Designing a nanobody against the loop-and-helix face of a CBS domain protein

The most distinctive residue of this site is a methionine in a loop of the target, with prolines close by and a hydrophobic helix face beside it. It offers a binder a long, greasy side chain and a stretch of backbone open to H-bonds. The target is a bacterial CBS domain-containing protein, and the binder is a nanobody (VHH) of 118 residues. The structures and the verdicts on binding below were all computed; none was measured.

Target sequence: MKSRTVDSIMLPCPENLPLTPSVASGEKIVRAVELMIGHNLDRIAVIRDRRAIGMVRLEEAFKELGLEMPVPGNPE

Starting nanobody sequence: QVQLQESGGGLVQAGGSLRLSCAASGTTAEILIMGWYRQAPGKEREFVATISIRGGTKYADSVKGRFTISRDNAKNTVYLQMNSLKPEDTAVYYCAVLLFSEDLEQYWGQGTQVTVSS

Folding the sequences together gives this model.
């Protein structure tokens, strides 16, 4: 349960990462996946106190959740 | 409760075409990804193609340029147009979906046989 939040798999935030959309620190990984797929993104910012403290990659989220599907890409 | 109904498989000569369909029912949840995997006898199941709810696609290198994945969100149906079929494409093709309700759920179909004769 506790290992299922974005904090457990987040990586250092790159300088140019868009802050919208984002997920809050402590948010569930499944919510981050929903947002990334829904916005056709391969990564999403993790926010605490209105600041980016990290990012989550879609591939790492799928791995953590045990999903076997490859992450989808942009349109061919 | 969630059910995936595959159709469109069969026997075809090399160079031919088939169109697979898979309809998802038994859920009102958003289907984020629909896709196709295949398994030949004695081999592990392998990825073929996926399409996201926004239309993003990914293909295995072995099928790029020959297969096209598409989806109809109103019908919760995914399609795989398979052209220029080769004997190496012979396999059971499985529909798979990733849906979101309160959590992410992954479901698999029972499979449809595709046989490509030389």
């Amino acid at each position: 349960m506790k290992s299922r939040t974005v904090d457990s798999i987040m990586l250092p935030c790159p300088e140019n990462l868009p802050l919208t959309p984002s997920v809050a620190s402590g948010e569930k990984i499944v919510r981050a996946v929903e947002l990334m797929i829904g916005h056709n993104l391969d990564r999403i910012a993790v926010i605490r106190d209105r600041r980016a403290i990290g990012m989550v990659r879609l591939e790492e989220a799928f791995k953590e959740l045990g999903l076997e599907m490859p992450v989808p890409g942009n349109p061919e | 409760q969630v059910q995936l109904q595959e159709s469109g498989g069969g026997l075809v000569q090399a160079g031919g075409s088939l169109r697979l369909s898979c309809a998802a029912s038994g859920t009102t949840a958003e289907i984020l990804i629909m896709g196709w995997y295949r398994q030949a006898p004695g081999k592990e199941r392998e990825f073929v193609a996926t399409i996201s709810i926004r239309g993003g696609t990914k293909y295995a290198d072995s099928v790029k340029g020959r297969f096209t994945i598409s989806r109809d969100n109103a019908k919760n149906t995914v399609y795989l147009q398979m052209n220029s079929l080769k004997p190496e494409d012979t396999a059971v093709y499985y529909c798979a979906v990733l849906l979101f309700s309160e959590d992410l759920e992954q479901y698999w179909g029972q499979g449809t046989q595709v046989t490509v004769s030389s």

The methionine is M69. In the starting design it was touched by I33 in CDR1, Y37 in the framework and L98 in CDR3. I33 also reached the target's I37, F62 and P72, while L98 reached F62 and L67. Elsewhere, CDR3 residue L104 packed on the target's V30 and V33, F100 packed on E34, and R54 in CDR2 lay over G38, H39 and N40. Residues are numbered sequentially along each chain, so nanobody positions may differ from the usual antibody schemes.

The first variant carried Y59G/D103L, with the starting design as the template. Y59, in CDR2, had no steady contact with the target, and D103, in CDR3, only brushed V30. Predicted affinity was essentially unchanged, and the template stayed as it was. Neither G59 nor L103 held a steady contact. Nearby, the binder's Q106 gained packing on L67, while Y37 lost its H-bond to the backbone of M69 and its packing on P70, and R54 lost H39. The likely reason for the flat result is that neither original side chain had much contact to lose.

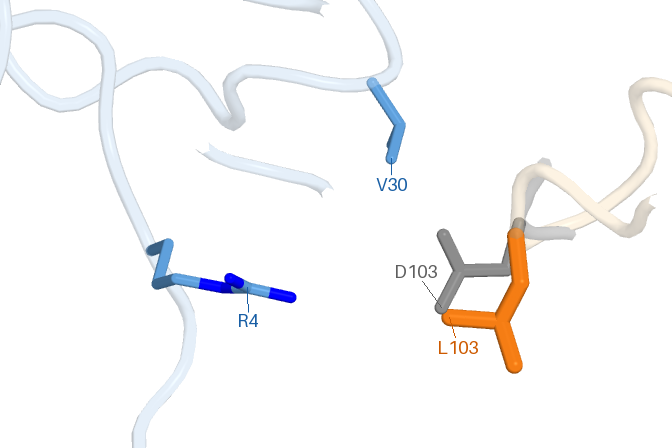
Close-up of D103L beside the target's R4 and V30, with the old side chain in gray, the new one in orange and the target in blue. Throughout, dashed lines are the polar contacts of just the one model drawn; the discussion ignores those that don't recur across predictions.

The second variant, L32I/I53L, exchanged similar hydrophobic residues in CDR1 and CDR2. L32 packed on the target's I37, and I53 lightly touched the same residue. This variant ranked worse, and the template was kept. I32 still packed on I37, but L53 had no steady contact, and R54 lost its packing on N40. Leucine and isoleucine match in size and polarity and differ in shape, so a poorer fit is possible, though the contacts explain the loss only in part.

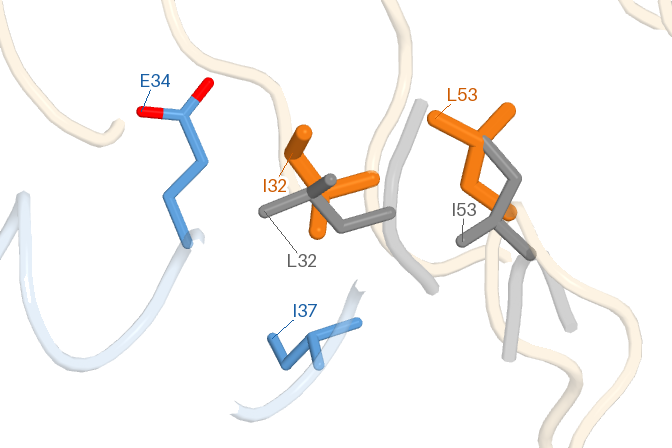
Close-up of L32I and I53L near the target's E34 and I37.

I33Y/L98Q came next, changing two of the residues that met M69. I33 packed on I37, F62, M69 and P72; L98 packed on F62, L67 and M69. The predicted loss was large, and the template did not change. The modelling did not settle on a reliable placement, so there are no new contacts to interpret. Putting glutamine's polar amide among hydrophobic target residues probably hurt, but I33Y could have contributed as well.

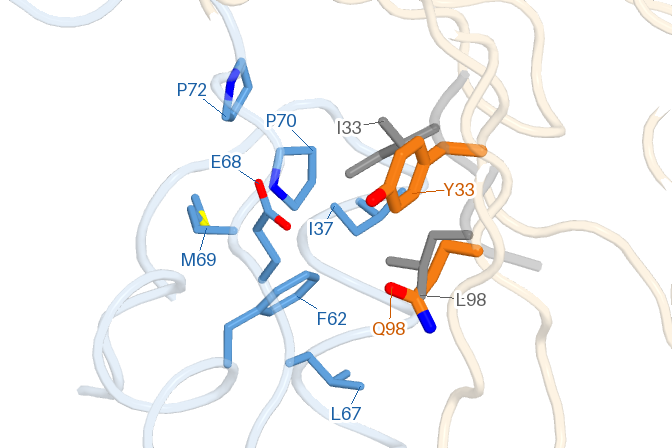
Close-up of I33Y and L98Q with the target's I37, F62, L67, E68, M69, P70 and P72.

T50L/R54D altered CDR2. T50 just grazed P70 and P72, whereas R54 made an H-bond to the backbone of G38 and packed on G38, H39 and N40. The pair was predicted to destabilize the complex strongly, leaving the template in place. Again no dependable placement emerged. Aspartate is much shorter than arginine and carries the opposite charge, so it probably could not replace R54's contacts; the share owed to T50L is unknown.

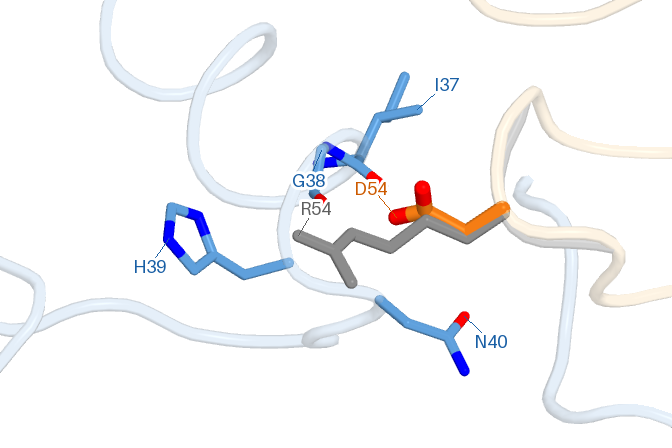
Close-up of R54D, laid onto the earlier design's pose, with the target's I37, G38, H39 and N40.

I33G/L98Y returned to the CDR1 and CDR3 pair. The template still had I33 against I37, F62, M69 and P72, and L98 against F62, L67 and M69. Predicted affinity decreased sharply, and the variant was not carried forward. Its placement was also unreliable. Glycine has no side chain with which to fill the space I33 occupied, which is a plausible cause, although L98Y changed at the same time.

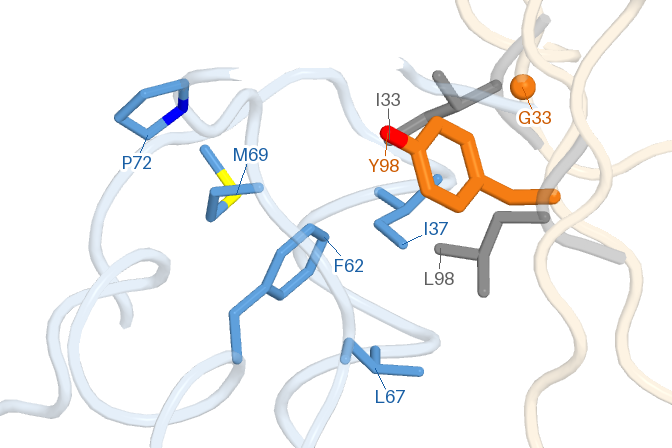
Close-up of I33G and L98Y with the target's I37, F62, L67, M69 and P72.

The next variant, D103E/Q106E, stayed within CDR3. D103 brushed V30, and Q106 made an H-bond to the backbone of E68. It ranked better and became the new template. E103 had no steady contact. E106 packed on L67, E68 and M69 and made H-bonds to the backbone of both E68 and M69, despite its like charge close to E68. R54 lost its packing on H39 and N40. The broader contact of E106 probably outweighed the repulsion, though the two mutations were not separated.

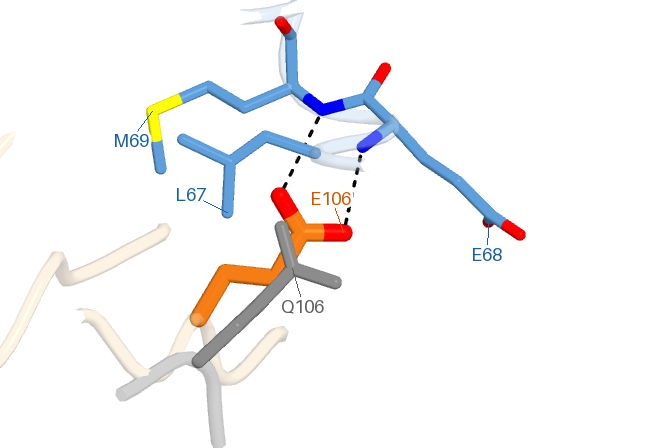
Close-up of Q106E with the target's L67, E68 and M69.

E102D/E106P followed, also in CDR3. E102 had no steady contact, while E106 held the packing and backbone H-bonds just described. This variant was predicted to bind less well, so the template was retained. D102 lightly touched V30, but P106 had no steady contact. L98 gained packing on M69, and K58 lost P72. Proline has no carboxylate with which to make E106's side-chain H-bonds, a likely source of the loss.

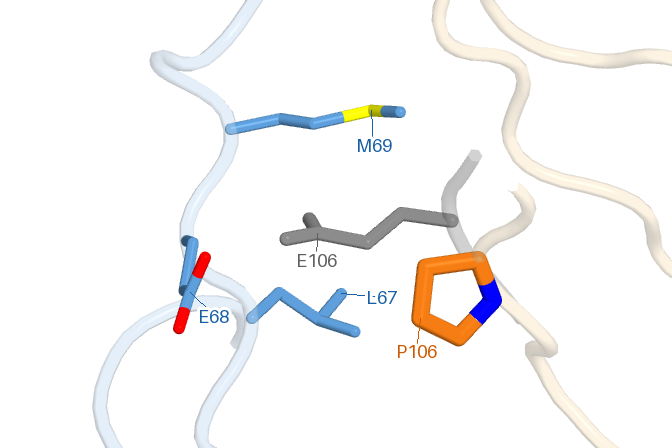
Close-up of E106P with the target's L67, E68 and M69.

I33L/S101T/E102D/L104I brought together one mutation in CDR1 and three in CDR3. In the current template I33 packed on I37 alone, S101 and E102 had no steady contact, and L104 packed on V30 and V33. The result was a predicted gain, and all four mutations entered the template. L33 kept I37, T101 touched nothing steadily, and D102 brushed V30. I104 held V30 and V33 and added L67, while L98 gained F62 and M69. More hydrophobic contact is the likely benefit, but no single mutation can claim it.

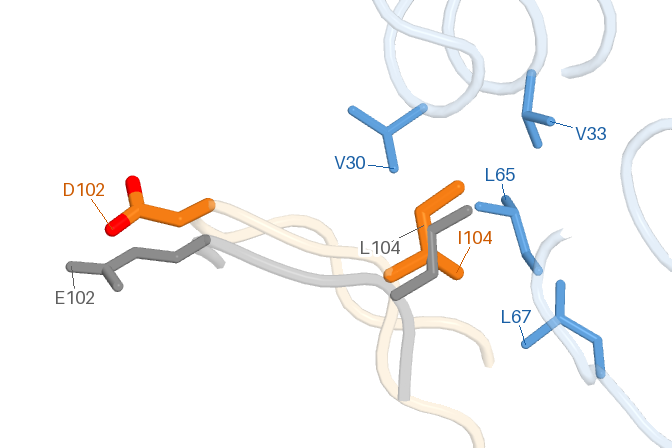
Close-up of E102D and L104I with the target's V30, V33, L65 and L67.

G56S/I104L was tried on that template. G56, in CDR2, barely met N40, and I104 packed on V30, V33 and L67. The variant ranked worse and was set aside. S56 packed on N40, but L104 kept only V30 and V33. S52 also lost I37, and K58 lost N40. Less hydrophobic contact around L67 may have contributed, and G56S cannot be ruled out as a cause.

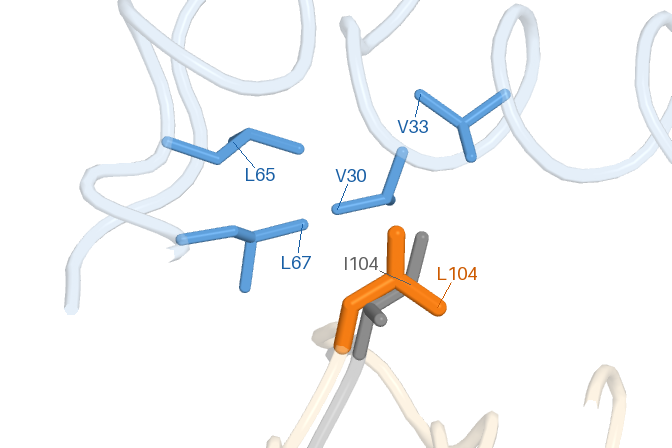
Close-up of I104L with the target's V30, V33, L65 and L67.

R54N/T57N/V97M/L98Y spanned CDR2 and CDR3. R54 packed on G38 and made an H-bond to H39; T57 made a backbone H-bond to N40; V97 touched M69 lightly; and L98 packed on F62 and M69. A large predicted loss followed, and the template stood. N54 made an H-bond to the backbone of G38, while N57 and M97 had no steady contact. Y98 kept F62 and gained an H-bond to the backbone of E68, but lost M69. Y37 also lost M69, F47 lost G73, and T50 lost P72. The new polar contacts probably did not repay the lost hydrophobic packing.

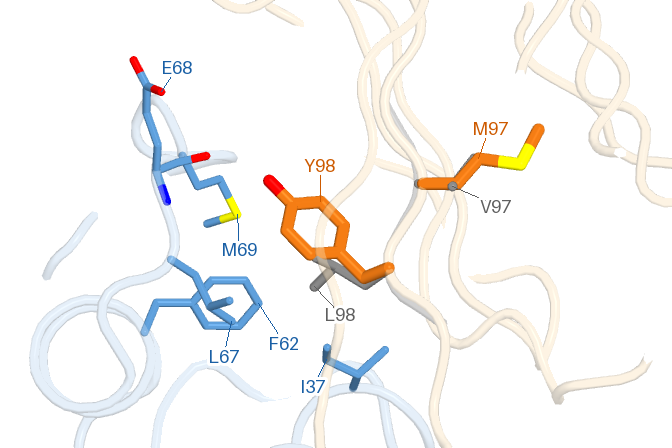
Close-up of V97M and L98Y with the target's I37, F62, L67, E68 and M69.

F100R/E103M again changed CDR3. F100 packed on V30 and E34, and E103 brushed V30. This variant was predicted to stabilize the complex, and it became the new template. R100 kept both of the old contacts and added a salt bridge with E34. M103 still only brushed V30, and L32 lost its packing on I37. Arginine's positive charge suits the target's acidic E34, which is the likeliest reason, though E103M came with it.

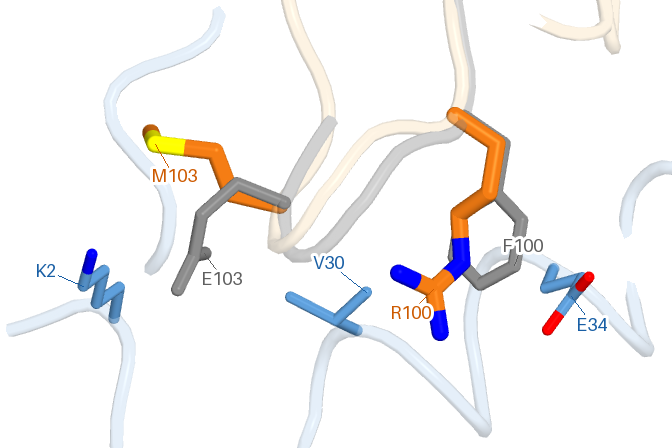
Close-up of F100R and E103M with the target's K2, V30 and E34.

M103E/E106P was then built on this template. M103 lightly touched V30, and E106 packed on L67, E68 and M69, with H-bonds to the backbone of E68 and M69. Predicted affinity fell steeply, and the template was unchanged. The modelled nanobody sat differently on the target. E103 had no steady contact, and P106 packed only on L67. Losing the carboxylate at position 106 is again a reasonable suspect, but the altered placement makes a contact-by-contact comparison unsafe.

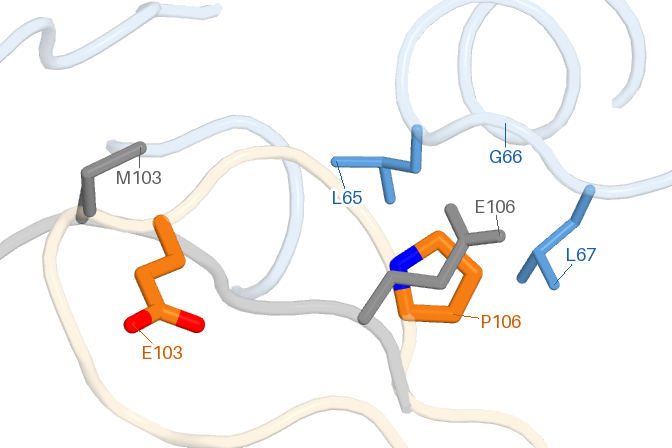
Close-up of M103E and E106P, with the old binder laid onto the new pose, near the target's L65, G66 and L67.

R54T/A96F paired a CDR2 mutation with one in CDR3. R54 packed on G38 and made an H-bond to H39, and A96 barely met M69. The variant ranked far worse and was dropped. T54 packed on G38 and made an H-bond to its backbone, but lost H39. F96 packed on M69, yet T57 lost its backbone H-bond to N40, E106 lost its packing on M69, and W108 lost P70. The much larger phenylalanine may have crowded its neighbours, while the shorter T54 gave up reach.

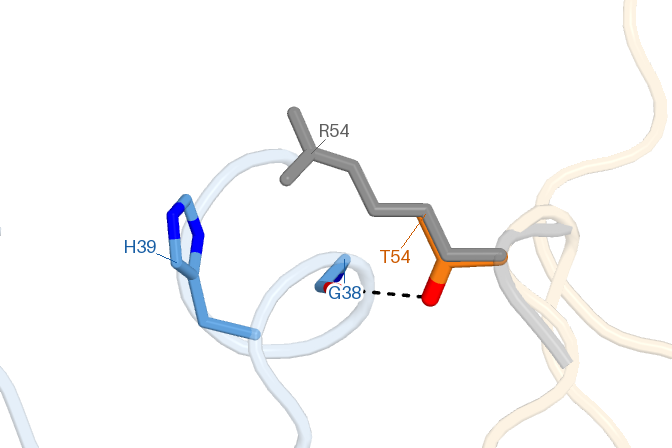
Close-up of R54T with the target's G38 and H39.

S52R/R54Y/L98W/E106I altered four contacting positions. S52 packed on I37; R54 packed on G38 and made an H-bond to H39; L98 packed on F62 and M69; and E106 held its packing and H-bonds at L67, E68 and M69. The complex was predicted to be strongly destabilized, so the template remained. The placement shifted. R52 packed on I37 and N40, made H-bonds to the backbone of M36 and L41, and formed a salt bridge with D42. Y54 kept only G38, W98 packed on P70 instead, and I106 had no steady contact. L32 gained I37, L33 gained F62, and G56 gained a backbone H-bond to N40, while Y37 lost P70, T57 lost its backbone H-bond to N40, and K58 lost N40. The salt bridge evidently did not compensate for the other changes, perhaps partly because isoleucine cannot make E106's side-chain H-bonds.

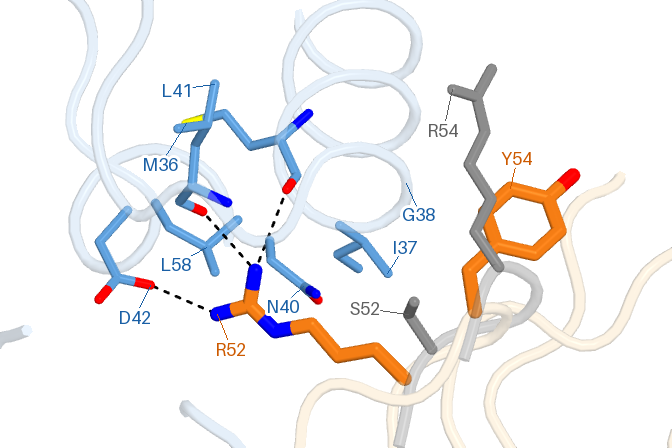
Close-up of S52R and R54Y with the target's M36, I37, G38, N40, L41, D42 and L58.

L33I/R54P/R100L/I104L touched all three CDRs. L33 packed on I37; R54 met G38 and H39; R100 packed on V30 and E34 and formed the salt bridge with E34; and I104 packed on V30, V33 and L67. Predicted affinity decreased greatly, and none of the four was kept. I33 added P72 to I37, P54 kept only G38, L100 packed on E34 alone, and L104 held all three of its contacts. L32 exchanged E34 for I37, L98 gained L67, S52 lost I37, and T57 lost its backbone H-bond to N40. Leucine has no charge to pair with E34, which probably accounts for part of the loss.

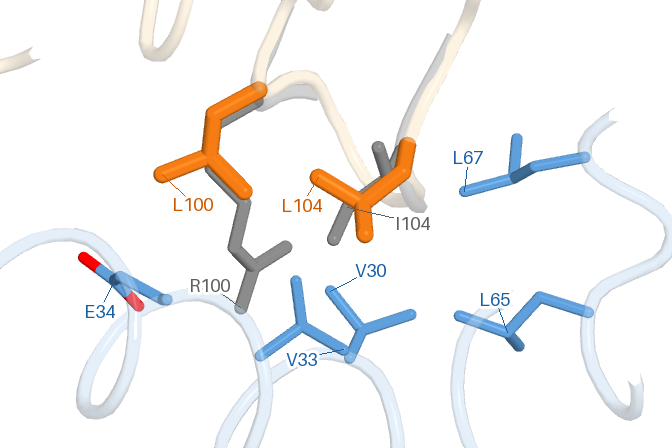
Close-up of R100L and I104L with the target's V30, V33, E34, L65 and L67.

L32I/T50D/G56A/L98Y combined one CDR1 mutation, two in CDR2 and one in CDR3. L32 packed on E34, T50 on P72, and L98 on F62 and M69, while G56 only brushed N40. The variant ranked far below the template, which was kept. The nanobody was modelled in a different place: I32 brushed M10, L11 and P12; D50 formed a salt bridge with the target's R57; A56 packed on E59, E60 and K63; and Y98 packed on P12. Aspartate's charge suits P72 poorly, which may have helped unseat the original placement, but four mutations cannot be untangled.

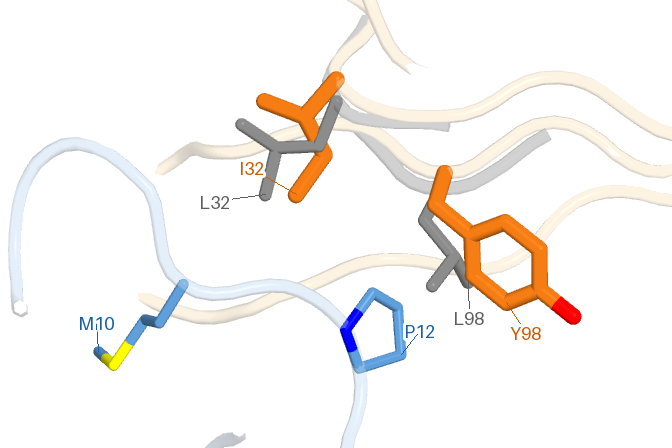
Close-up of L32I and L98Y, with the old binder laid onto the new pose, near the target's M10 and P12.

The best design overall was therefore the F100R/E103M variant. Relative to the start it carried I33L/F100R/S101T/E102D/D103M/L104I/Q106E, and its predicted gain over the start was large.

Final nanobody sequence: QVQLQESGGGLVQAGGSLRLSCAASGTTAEILLMGWYRQAPGKEREFVATISIRGGTKYADSVKGRFTISRDNAKNTVYLQMNSLKPEDTAVYYCAVLLRTDMIEEYWGQGTQVTVSS

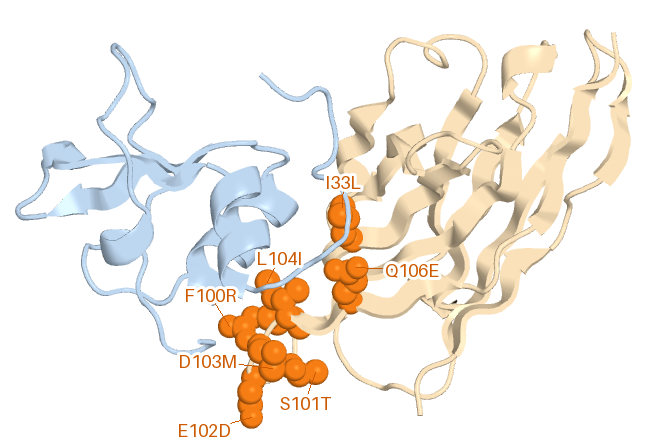
The whole final complex, with the target in pale blue, the binder in pale orange and the side chains that differ from the start as orange spheres.

The predictions favor a binder that meets this target's hydrophobic surface with leucine or isoleucine and places charge only where it has a partner. Every variant carried at least two mutations, so these lessons are leanings rather than proofs. Position 98 favored leucine against F62 and M69; glutamine, tyrosine and tryptophan all appeared in variants that ranked far worse. Position 33 suited leucine or isoleucine against I37, while glycine and tyrosine appeared only in strongly losing pairs. Position 104 wanted a branched hydrophobic side chain against V30, V33 and L67, with isoleucine in the best design and leucine a workable but possibly weaker choice. Leucine at 32 is the safer choice, since both variants with isoleucine there lost ground.

Two charged positions stood out. Arginine at 100 could pair with E34, and glutamate at 106 could make H-bonds to the backbone of E68 and M69 while packing beside them. Proline or isoleucine at 106 is best avoided. In CDR2, arginine at 54 is worth keeping for G38 and H39: aspartate, asparagine, threonine, tyrosine and proline all came with large predicted losses, always alongside other mutations. Threonine at 50 and serine at 52 are also best left alone, as the bulkier or charged replacements tried there fared badly in combination. Positions 59, 101, 102 and 103 made little or no steady contact and look like freer places to vary. Y37, F47 and W108 touched the M69 to G73 loop but were never mutated, so their importance remains untested.